The target was bacterial holo-[acyl-carrier-protein] synthase.

Target sequence: MSSNKIIGIGVDIESIQRFRDKPFAGNENFYKRIFTPLEIEYCLSKNDPYPNFTARFCAKEAIKKAIPQDLFIGWKDAEIRNDKTGKPFVHFLTSHKKNHPTFKDYVVHISLSHDKTQAIAFVVVQKD

Starting nanobody, numbered sequentially along the chain: EVQLVESGGGLVQAGGSLRLSCVASGISVSTSYLAWYRQPPGNERDWVATIYRANTYYADSVKGRFTVSRDNAKNTLYLQMNSLEPEDTATYYCWDFFYDIWGQGTLVTVSS

This is the structural model for those sequences.
Amino acid sequence: MSSNKIIGIGVDIESIQRFRDKPFAGNENFYKRIFTPLEIEYCLSKNDPYPNFTARFCAKEAIKKAIPQDLFIGWKDAEIRNDKTGKPFVHFLTSHKKNHPTFKDYVVHISLSHDKTQAIAFVVVQKD
Amino acid sequence: EVQLVESGGGLVQAGGSLRLSCVASGISVSTSYLAWYRQPPGNERDWVATIYRANTYYADSVKGRFTVSRDNAKNTLYLQMNSLEPEDTATYYCWDFFYDIWGQGTLVTVSS
Repeated sequence: MSSNKIIGIGVDIESIQRFRDKPFAGNENFYKRIFTPLEIEYCLSKNDPYPNFTARFCAKEAIKKAIPQDLFIGWKDAEIRNDKTGKPFVHFLTSHKKNHPTFKDYVVHISLSHDKTQAIAFVVVQKD
Repeated sequence: EVQLVESGGGLVQAGGSLRLSCVASGISVSTSYLAWYRQPPGNERDWVATIYRANTYYADSVKGRFTVSRDNAKNTLYLQMNSLEPEDTATYYCWDFFYDIWGQGTLVTVSS
């Protein structure tokens, strides 16, 4: 049980108020720069979408910290989804993966949490 | 009111170094999502570097030559530019992501 190597970790914490201060209505271009259409649809399906938006922003930033520094990914290259039990996971967009030769070898684990004021994301990256 | 003011541009010979400053007011650089962009003469603005919390990211064209940093006590963002090339000639801007605010720019000219 020694084949997989942890190559990085990342954590990011952010105030939910930053996203509440720029609500989706009237700021759609701001949100579309950060979030994919699927992520926007998911978050807006919630009574209060801003904890979920903030947690997804944190996840994207935590992933950037956890991967090797010579790799660049944009916010929308890592799409945060939920499985049928509600657990969050990362889907990397295939077109961007083809331009990053080592990226396909990585397994990314995430965990998200929030309280009333802040959201946090924790990320572990393993080489498969 | 949020303001960003760049300074430190000027004329420098190829191979030289220059440090740009971006002084912020109305926001704290320690918690801001900040970036440097540059606009070469007659061209569009190109992304150069980003700093957010402990994360730094660089465009491929400047990796290893440029370093972004900040001084929280002075509320200032820096861009250290080493091994300058004529292709680095541009007006350099700092930008805050959350407020979507730009500074006025500072001109860097790299002579051959």

All structures and binding effects described here were computed, and none was measured.

## Step 1: Ser32Met

The starting nanobody served as the baseline. Ser32Met placed a long, nonpolar side chain in its CDR1, where the serine had only grazed the target's Arg18. Predicted affinity stayed about the same, and the mutation was not kept. Methionine also made little contact with Arg18, so its extra length apparently found nothing to pack against. Elsewhere, the binder's Tyr52 stopped packing on the target's Asp12.

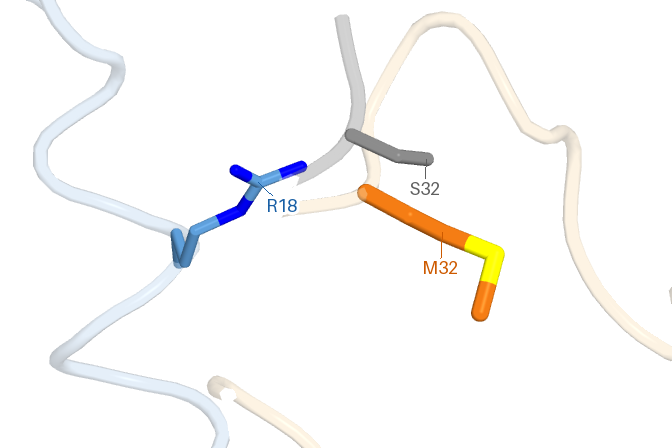
Ser32Met beside the target's Arg18, with the old side chain in gray, the new one in orange and target residues in blue. In every panel, a dashed line is a polar contact in that particular model; the description keeps to bonds found in a majority of the models.

## Step 2: Tyr52Phe

Tyr52Phe removed the hydroxyl from a CDR2 tyrosine that hydrogen-bonded to the target's Asp12 and Glu14 and packed on Asp12, Phe57 and Glu61. The modelled interaction became much weaker. The variant could not be placed reliably on the target, so its contacts were unknown. Since the ring remained, the likely cause was the missing hydroxyl, a good hydrogen-bond donor for acidic side chains.

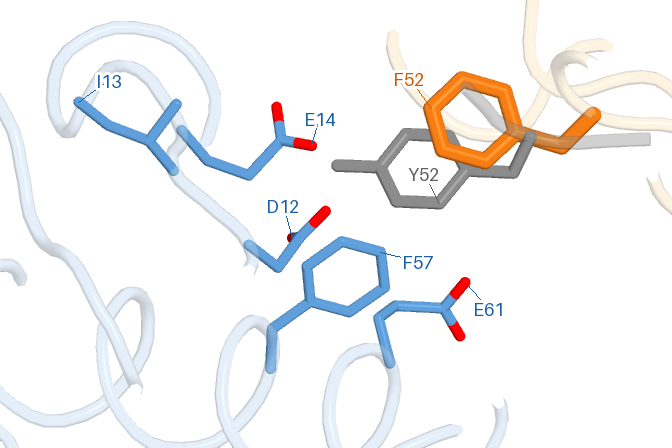
Tyr52Phe with the target's Asp12, Ile13, Glu14, Phe57 and Glu61.

## Step 3: Tyr52Val

Tyr52Val replaced the same tyrosine, which bridged the target's acidic residues and Phe57, with a short, branched side chain. The result was a large predicted loss. No dependable model of the complex emerged, but valine has no hydroxyl to offer Asp12 and Glu14, and it probably gave up much of the ring's packing as well.

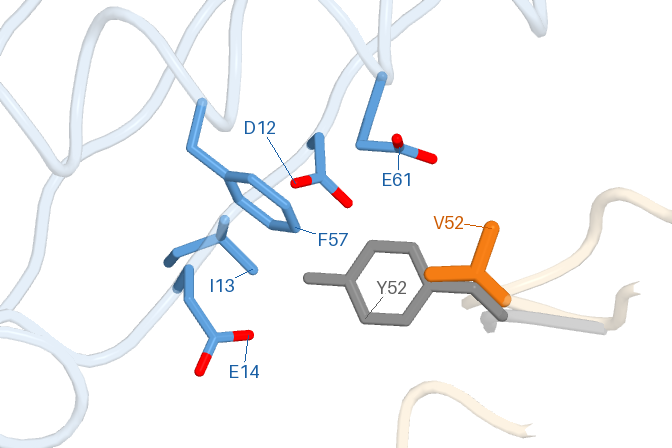
Tyr52Val laid onto the baseline pose, with the target's Asp12, Ile13, Glu14, Phe57 and Glu61.

## Step 4: Tyr33Phe

In CDR1, Tyr33Phe altered a residue that packed on the target's Phe57, Glu61 and Trp75 and hydrogen-bonded to Glu61. This mutation was expected to reduce affinity, and it left the binding pose uncertain. Phenylalanine could in principle keep the aromatic packing, which suggested that the hydroxyl's bond to Glu61 mattered.

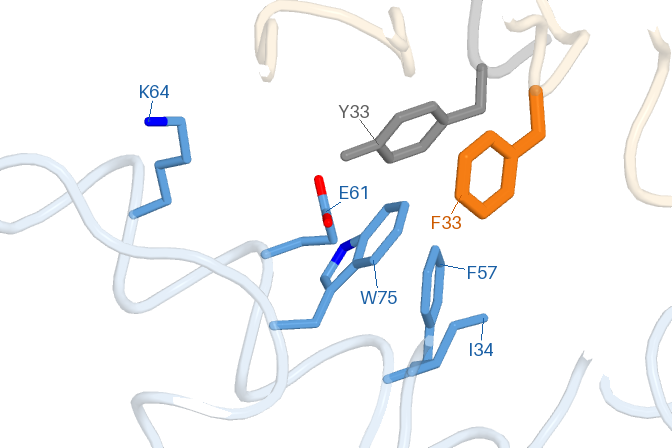
Tyr33Phe with the target's Ile34, Phe57, Glu61, Lys64 and Trp75.

## Step 5: Phe97Tyr

Phe97Tyr added a hydroxyl to a CDR3 ring that lay against the target's Phe30, Ile34, Phe57 and Trp75. By the score, the variant was far inferior to the baseline. Its placement was unreliable, but those neighbors form a hydrophobic patch, where a hydroxyl would probably shed its water without finding a good partner. The added length may also have crowded the site.

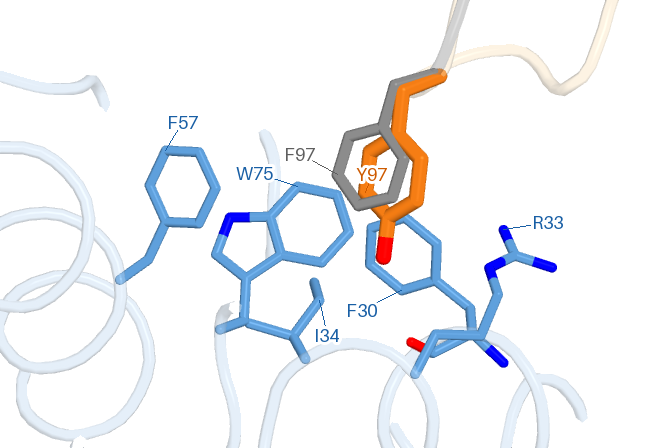
Phe97Tyr laid onto the baseline pose, with the target's Phe30, Arg33, Ile34, Phe57 and Trp75.

## Step 6: Phe97His

Phe97His presented a smaller, nitrogen-containing ring to the hydrophobic patch that phenylalanine had covered. A large predicted loss followed, with no trustworthy pose. Histidine is aromatic but polar, so a flat ring alone did not seem to satisfy this part of the target.

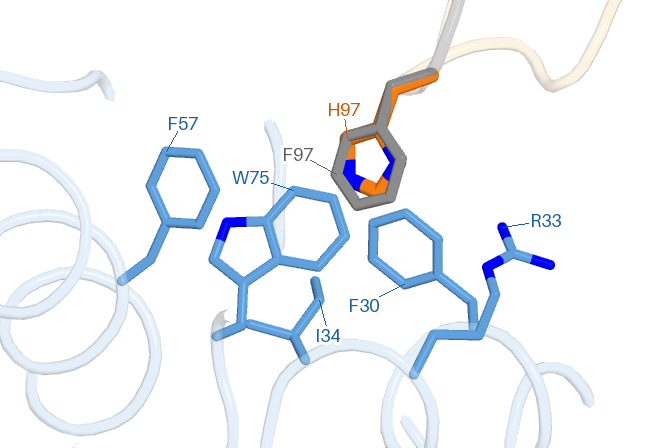
Phe97His laid onto the baseline pose, with the target's Phe30, Arg33, Ile34, Phe57 and Trp75.

## Step 7: Tyr52Asn

Tyr52Asn put a small amide in place of the tyrosine that bonded to the target's Asp12 and Glu14. Affinity was expected to fall sharply, and the model did not settle on a clear binding mode. Asparagine can donate hydrogen bonds, but it is much shorter than tyrosine. Taken with the phenylalanine and valine results, this implied that the position needed a donor held at the far end of a ring.

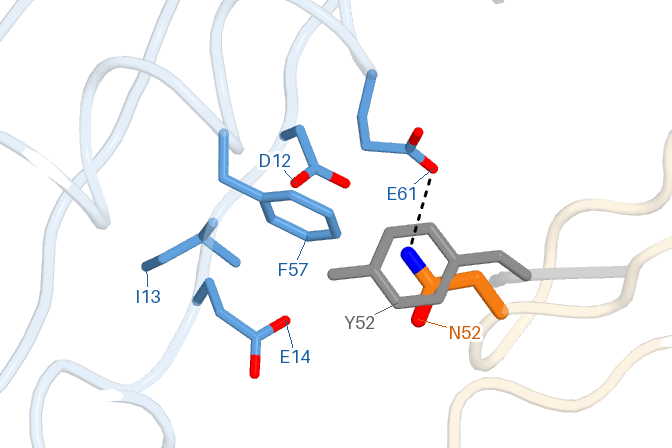
Tyr52Asn with the target's Asp12, Ile13, Glu14, Phe57 and Glu61.

## Step 8: Ser32Ala

Ser32Ala took the hydroxyl off the serine that brushed the target's Arg18. The variant was level with the baseline by the score and was not adopted. Alanine's contact with Arg18 was just as marginal, suggesting that the hydroxyl had contributed little.

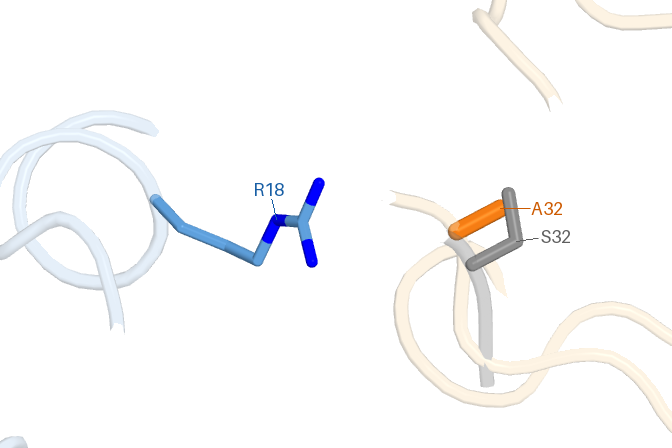
Ser32Ala beside the target's Arg18.

## Step 9: Phe97Val

Phe97Val substituted a small aliphatic group for the ring that touched the target's Phe30, Ile34, Phe57 and Trp75. There was no clear predicted gain or loss, so the baseline stood.

Valine packed only on Trp75, and other contacts shifted. The binder's Tyr33 gained a hydrogen bond to the target's Lys64, and its Trp95 packed on Arg33. Meanwhile, the binder's Thr31 lost its backbone hydrogen bond to Arg18, Tyr52 its packing on Asp12, and Asn55 its packing on Lys65. These changes may have balanced out. The patch appeared to tolerate a small nonpolar residue far better than a polar ring.

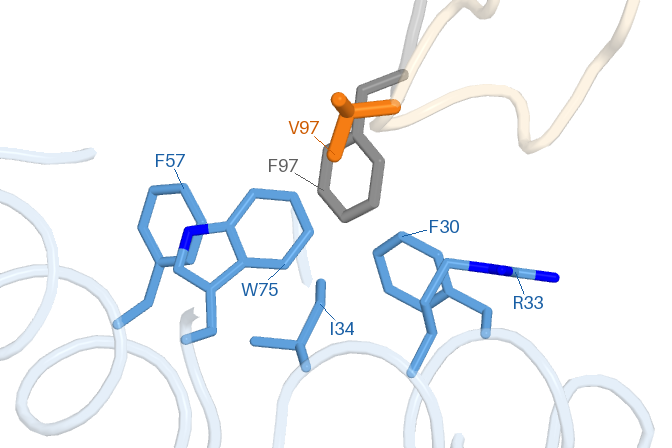
Phe97Val with the target's Phe30, Arg33, Ile34, Phe57 and Trp75.

## Step 10: Phe98Ile

Next along CDR3, Phe98Ile replaced a ring that packed on the target's Glu14, Arg18, Phe19 and Phe57. The modelled interaction weakened greatly, and the variant's contacts could not be assigned with confidence. Isoleucine is hydrophobic too, but its branched shape probably could not reproduce the way a flat ring lies against arginine and phenylalanine side chains.

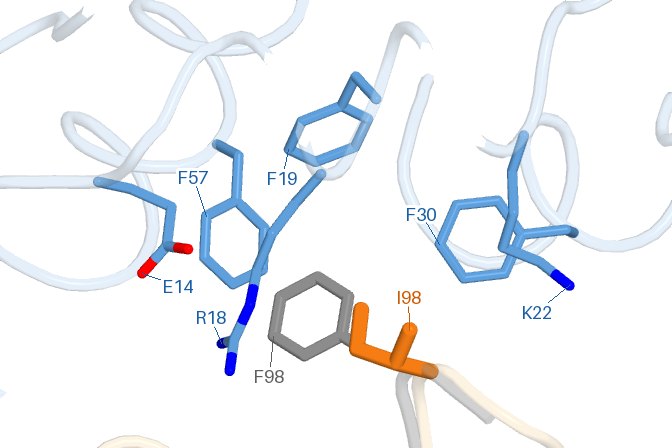
Phe98Ile laid onto the baseline pose, with the target's Glu14, Arg18, Phe19, Lys22, Phe30 and Phe57.

## Step 11: Asn55Gly

Asn55Gly deleted a CDR2 side chain that rested on the target's Lys65. The variant was inferior by the score and had no well-defined pose. The Lys65 contact alone was a doubtful explanation, since it had vanished in step 9 without a net penalty. Glycine may also have loosened the loop that carries the binder's Tyr52.

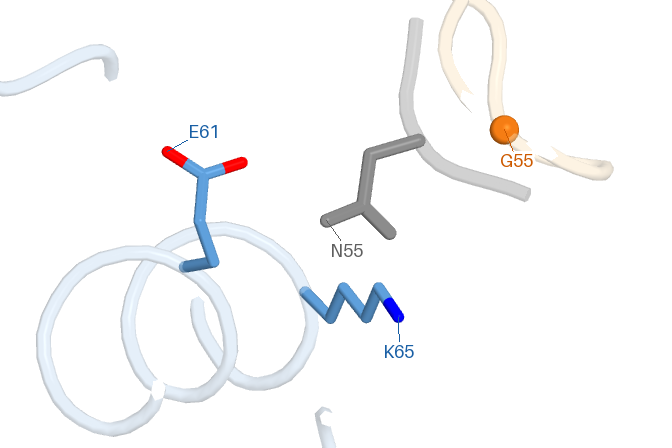
Asn55Gly with the target's Glu61 and Lys65.

## Step 12: Tyr33Pro

Tyr33Pro introduced proline where the tyrosine had packed on the target's Phe57, Glu61 and Trp75 and bonded to Glu61. This was expected to reduce affinity severely. No reliable pose was obtained, but proline lacks both the hydroxyl and the aromatic ring, and it restricts the backbone. Any of these differences could explain a larger predicted loss than phenylalanine had caused.

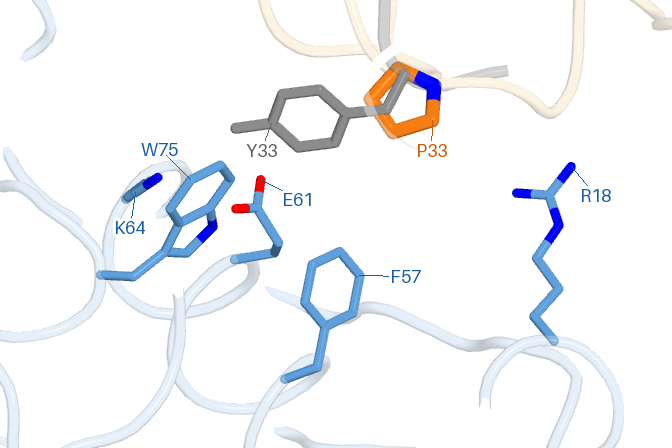
Tyr33Pro laid onto the baseline pose, with the target's Arg18, Phe57, Glu61, Lys64 and Trp75.

## Step 13: Phe98Leu

Phe98Leu tested leucine in place of the ring lying against the target's Glu14, Arg18, Phe19 and Phe57. It proved far inferior by the score, and its position on the target was unresolved. Leucine branches farther from the backbone than isoleucine does, so the location of the branch was unlikely to be the main problem. The missing ring was the more probable cause.

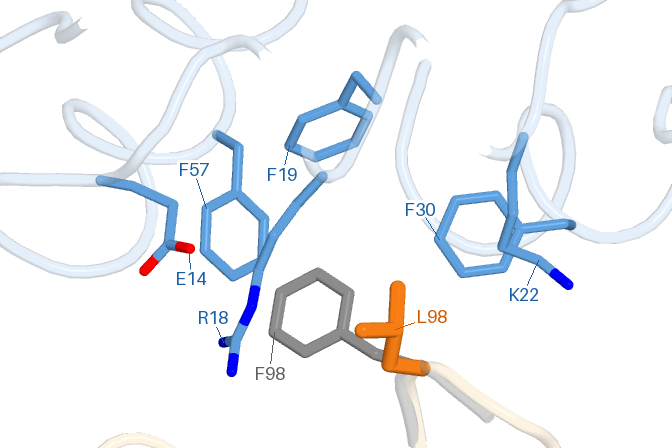
Phe98Leu laid onto the baseline pose, with the target's Glu14, Arg18, Phe19, Lys22, Phe30 and Phe57.

## Step 14: Ser32Asn

Ser32Asn offered an amide to the target's Arg18, which serine had scarcely reached. The modelled interaction was essentially unchanged, and serine was retained. Asparagine did form a hydrogen bond to Arg18. At the edge of an interface, such a bond may simply replace one with water and bring little net benefit.

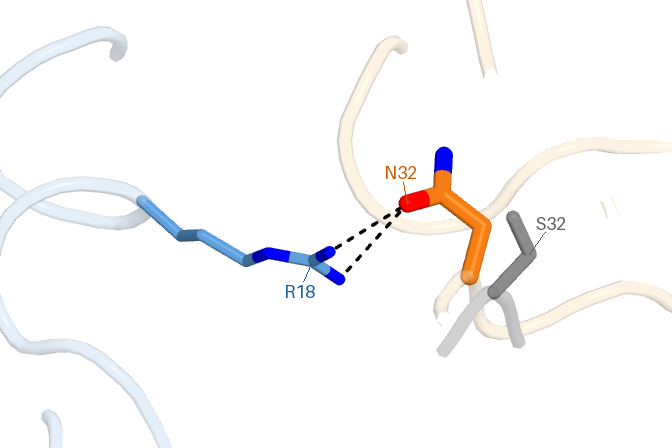
Ser32Asn beside the target's Arg18.

## Step 15: Phe97Arg

Phe97Arg brought a long, positively charged side chain to the site where phenylalanine met the target's Phe30, Ile34, Phe57 and Trp75. The predicted loss was large, and the complex could not be modelled with confidence. Burying a charge among nonpolar residues is costly, and the target's nearby Arg33 may have added repulsion.

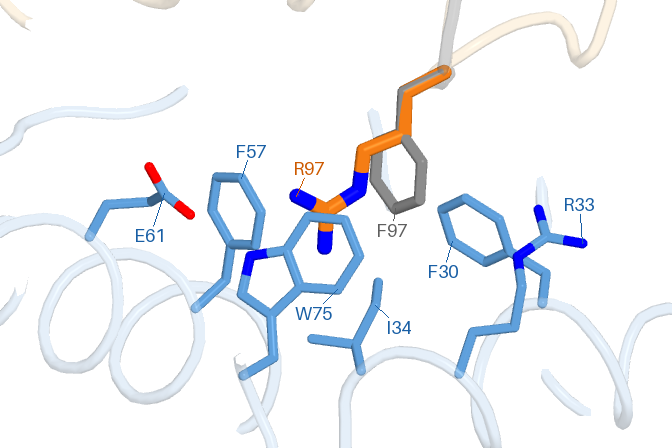
Phe97Arg laid onto the baseline pose, with the target's Phe30, Arg33, Ile34, Phe57, Glu61 and Trp75.

## Step 16: Phe98Met

Phe98Met exchanged the ring that contacted the target's Glu14, Arg18, Phe19 and Phe57 for a flexible, nonpolar chain. The modelled interaction was far weaker, again without a credible pose. Methionine adapts readily to many pockets, so this result reinforced the inference that the site needed phenylalanine's broad, flat surface.

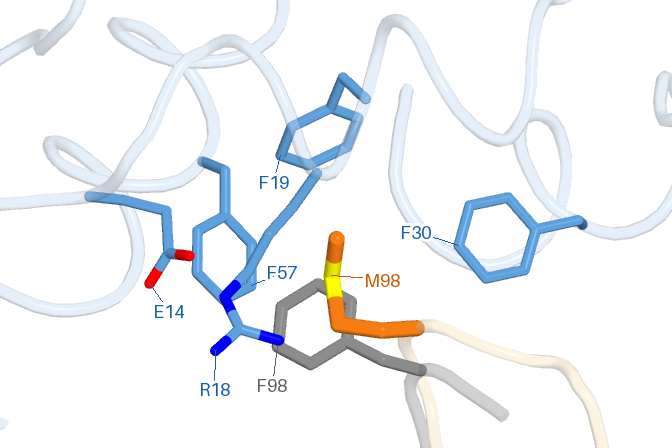
Phe98Met with the target's Glu14, Arg18, Phe19, Phe30 and Phe57.

## Step 17: Asp100Gln

Asp100Gln changed a CDR3 aspartate, which made only glancing contact with the target's Arg33, to a longer, neutral residue. The mutation was expected to enhance affinity, and the variant became the new baseline.

Glutamine packed on the target's Phe30 and hydrogen-bonded to Arg33, while the binder's Tyr57 gained packing on the target's Phe72. Aspartate might have seemed the natural partner for an arginine, but it had formed no salt bridge. Glutamine's extra reach and lack of charge probably suited the rim of the hydrophobic patch better.

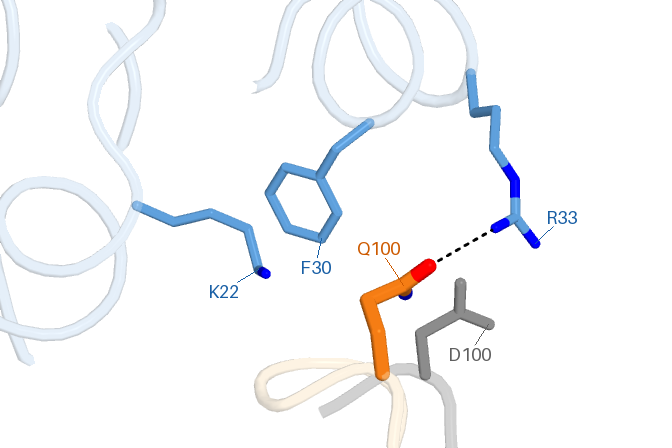
Asp100Gln with the target's Lys22, Phe30 and Arg33.

## Step 18: Phe97Leu

Phe97Leu was made on the baseline carrying Gln100, in which the phenylalanine packed on the target's Phe30, Ile34 and Trp75 but no longer on Phe57. The modelled interaction grew stronger, and the mutation was kept.

Leucine reached Phe57 as well as Phe30, Ile34 and Trp75. The binder's Trp95 now packed on the target's Arg33, and its Phe98 gained packing on Phe30 and a backbone hydrogen bond to Lys22. Being nonpolar, longer than valine and less bulky than phenylalanine, leucine probably filled the patch while letting CDR3 settle more closely. Gln100 lost its hydrogen bond to Arg33, so the predicted gain did not depend on preserving that bond.

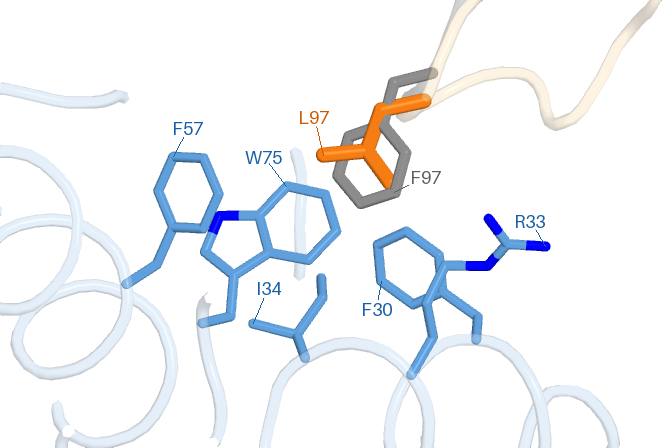
Phe97Leu with the target's Phe30, Arg33, Ile34, Phe57 and Trp75.

## The resulting design

The best design combined Asp100Gln and Phe97Leu. By the score it was far superior to the starting nanobody, although its predicted interface was only moderately confident.

Final sequence: EVQLVESGGGLVQAGGSLRLSCVASGISVSTSYLAWYRQPPGNERDWVATIYRANTYYADSVKGRFTVSRDNAKNTLYLQMNSLEPEDTATYYCWDLFYQIWGQGTLVTVSS

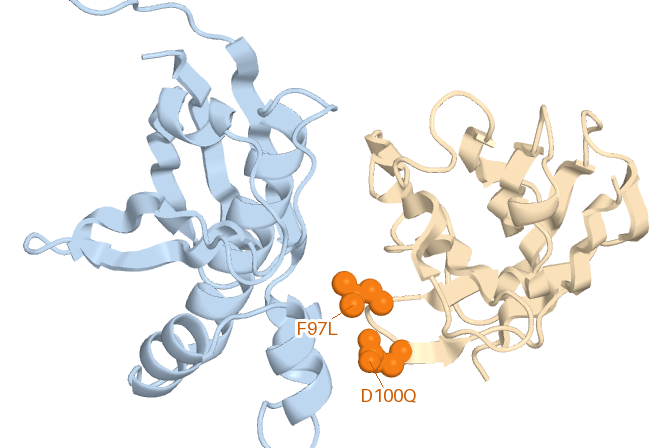
The whole final complex, with the target in pale blue, the binder in pale orange and the side chains that differ from the start as orange spheres.

## What the predictions favored

On the target's acidic face, the predictions favored tyrosines at binder positions 52 and 33, with rings packed on Phe57 and hydroxyls bonded to Asp12 and Glu14 (Tyr52) or to Glu61 and Lys64 (Tyr33). The binder's Arg53 added salt bridges to Asp12 and Glu14, although no mutation tested it.

The target's hydrophobic surface called for different shapes at adjacent binder positions. Position 97 favored a nonpolar side chain against Phe30, Ile34, Phe57 and Trp75, with leucine the best of those tried, though it was tested only alongside Gln100. Position 98 favored an aromatic ring against Arg18, Phe19 and Phe57. At position 100, neutral glutamine resting on Phe30 was preferred to aspartate, while position 32 was indifferent to the substitutions tried.

The changes to avoid, according to the predictions, were loss of either tyrosine hydroxyl, polar or charged groups at binder position 97, aliphatic replacements at 98, glycine at 55 and proline at 33.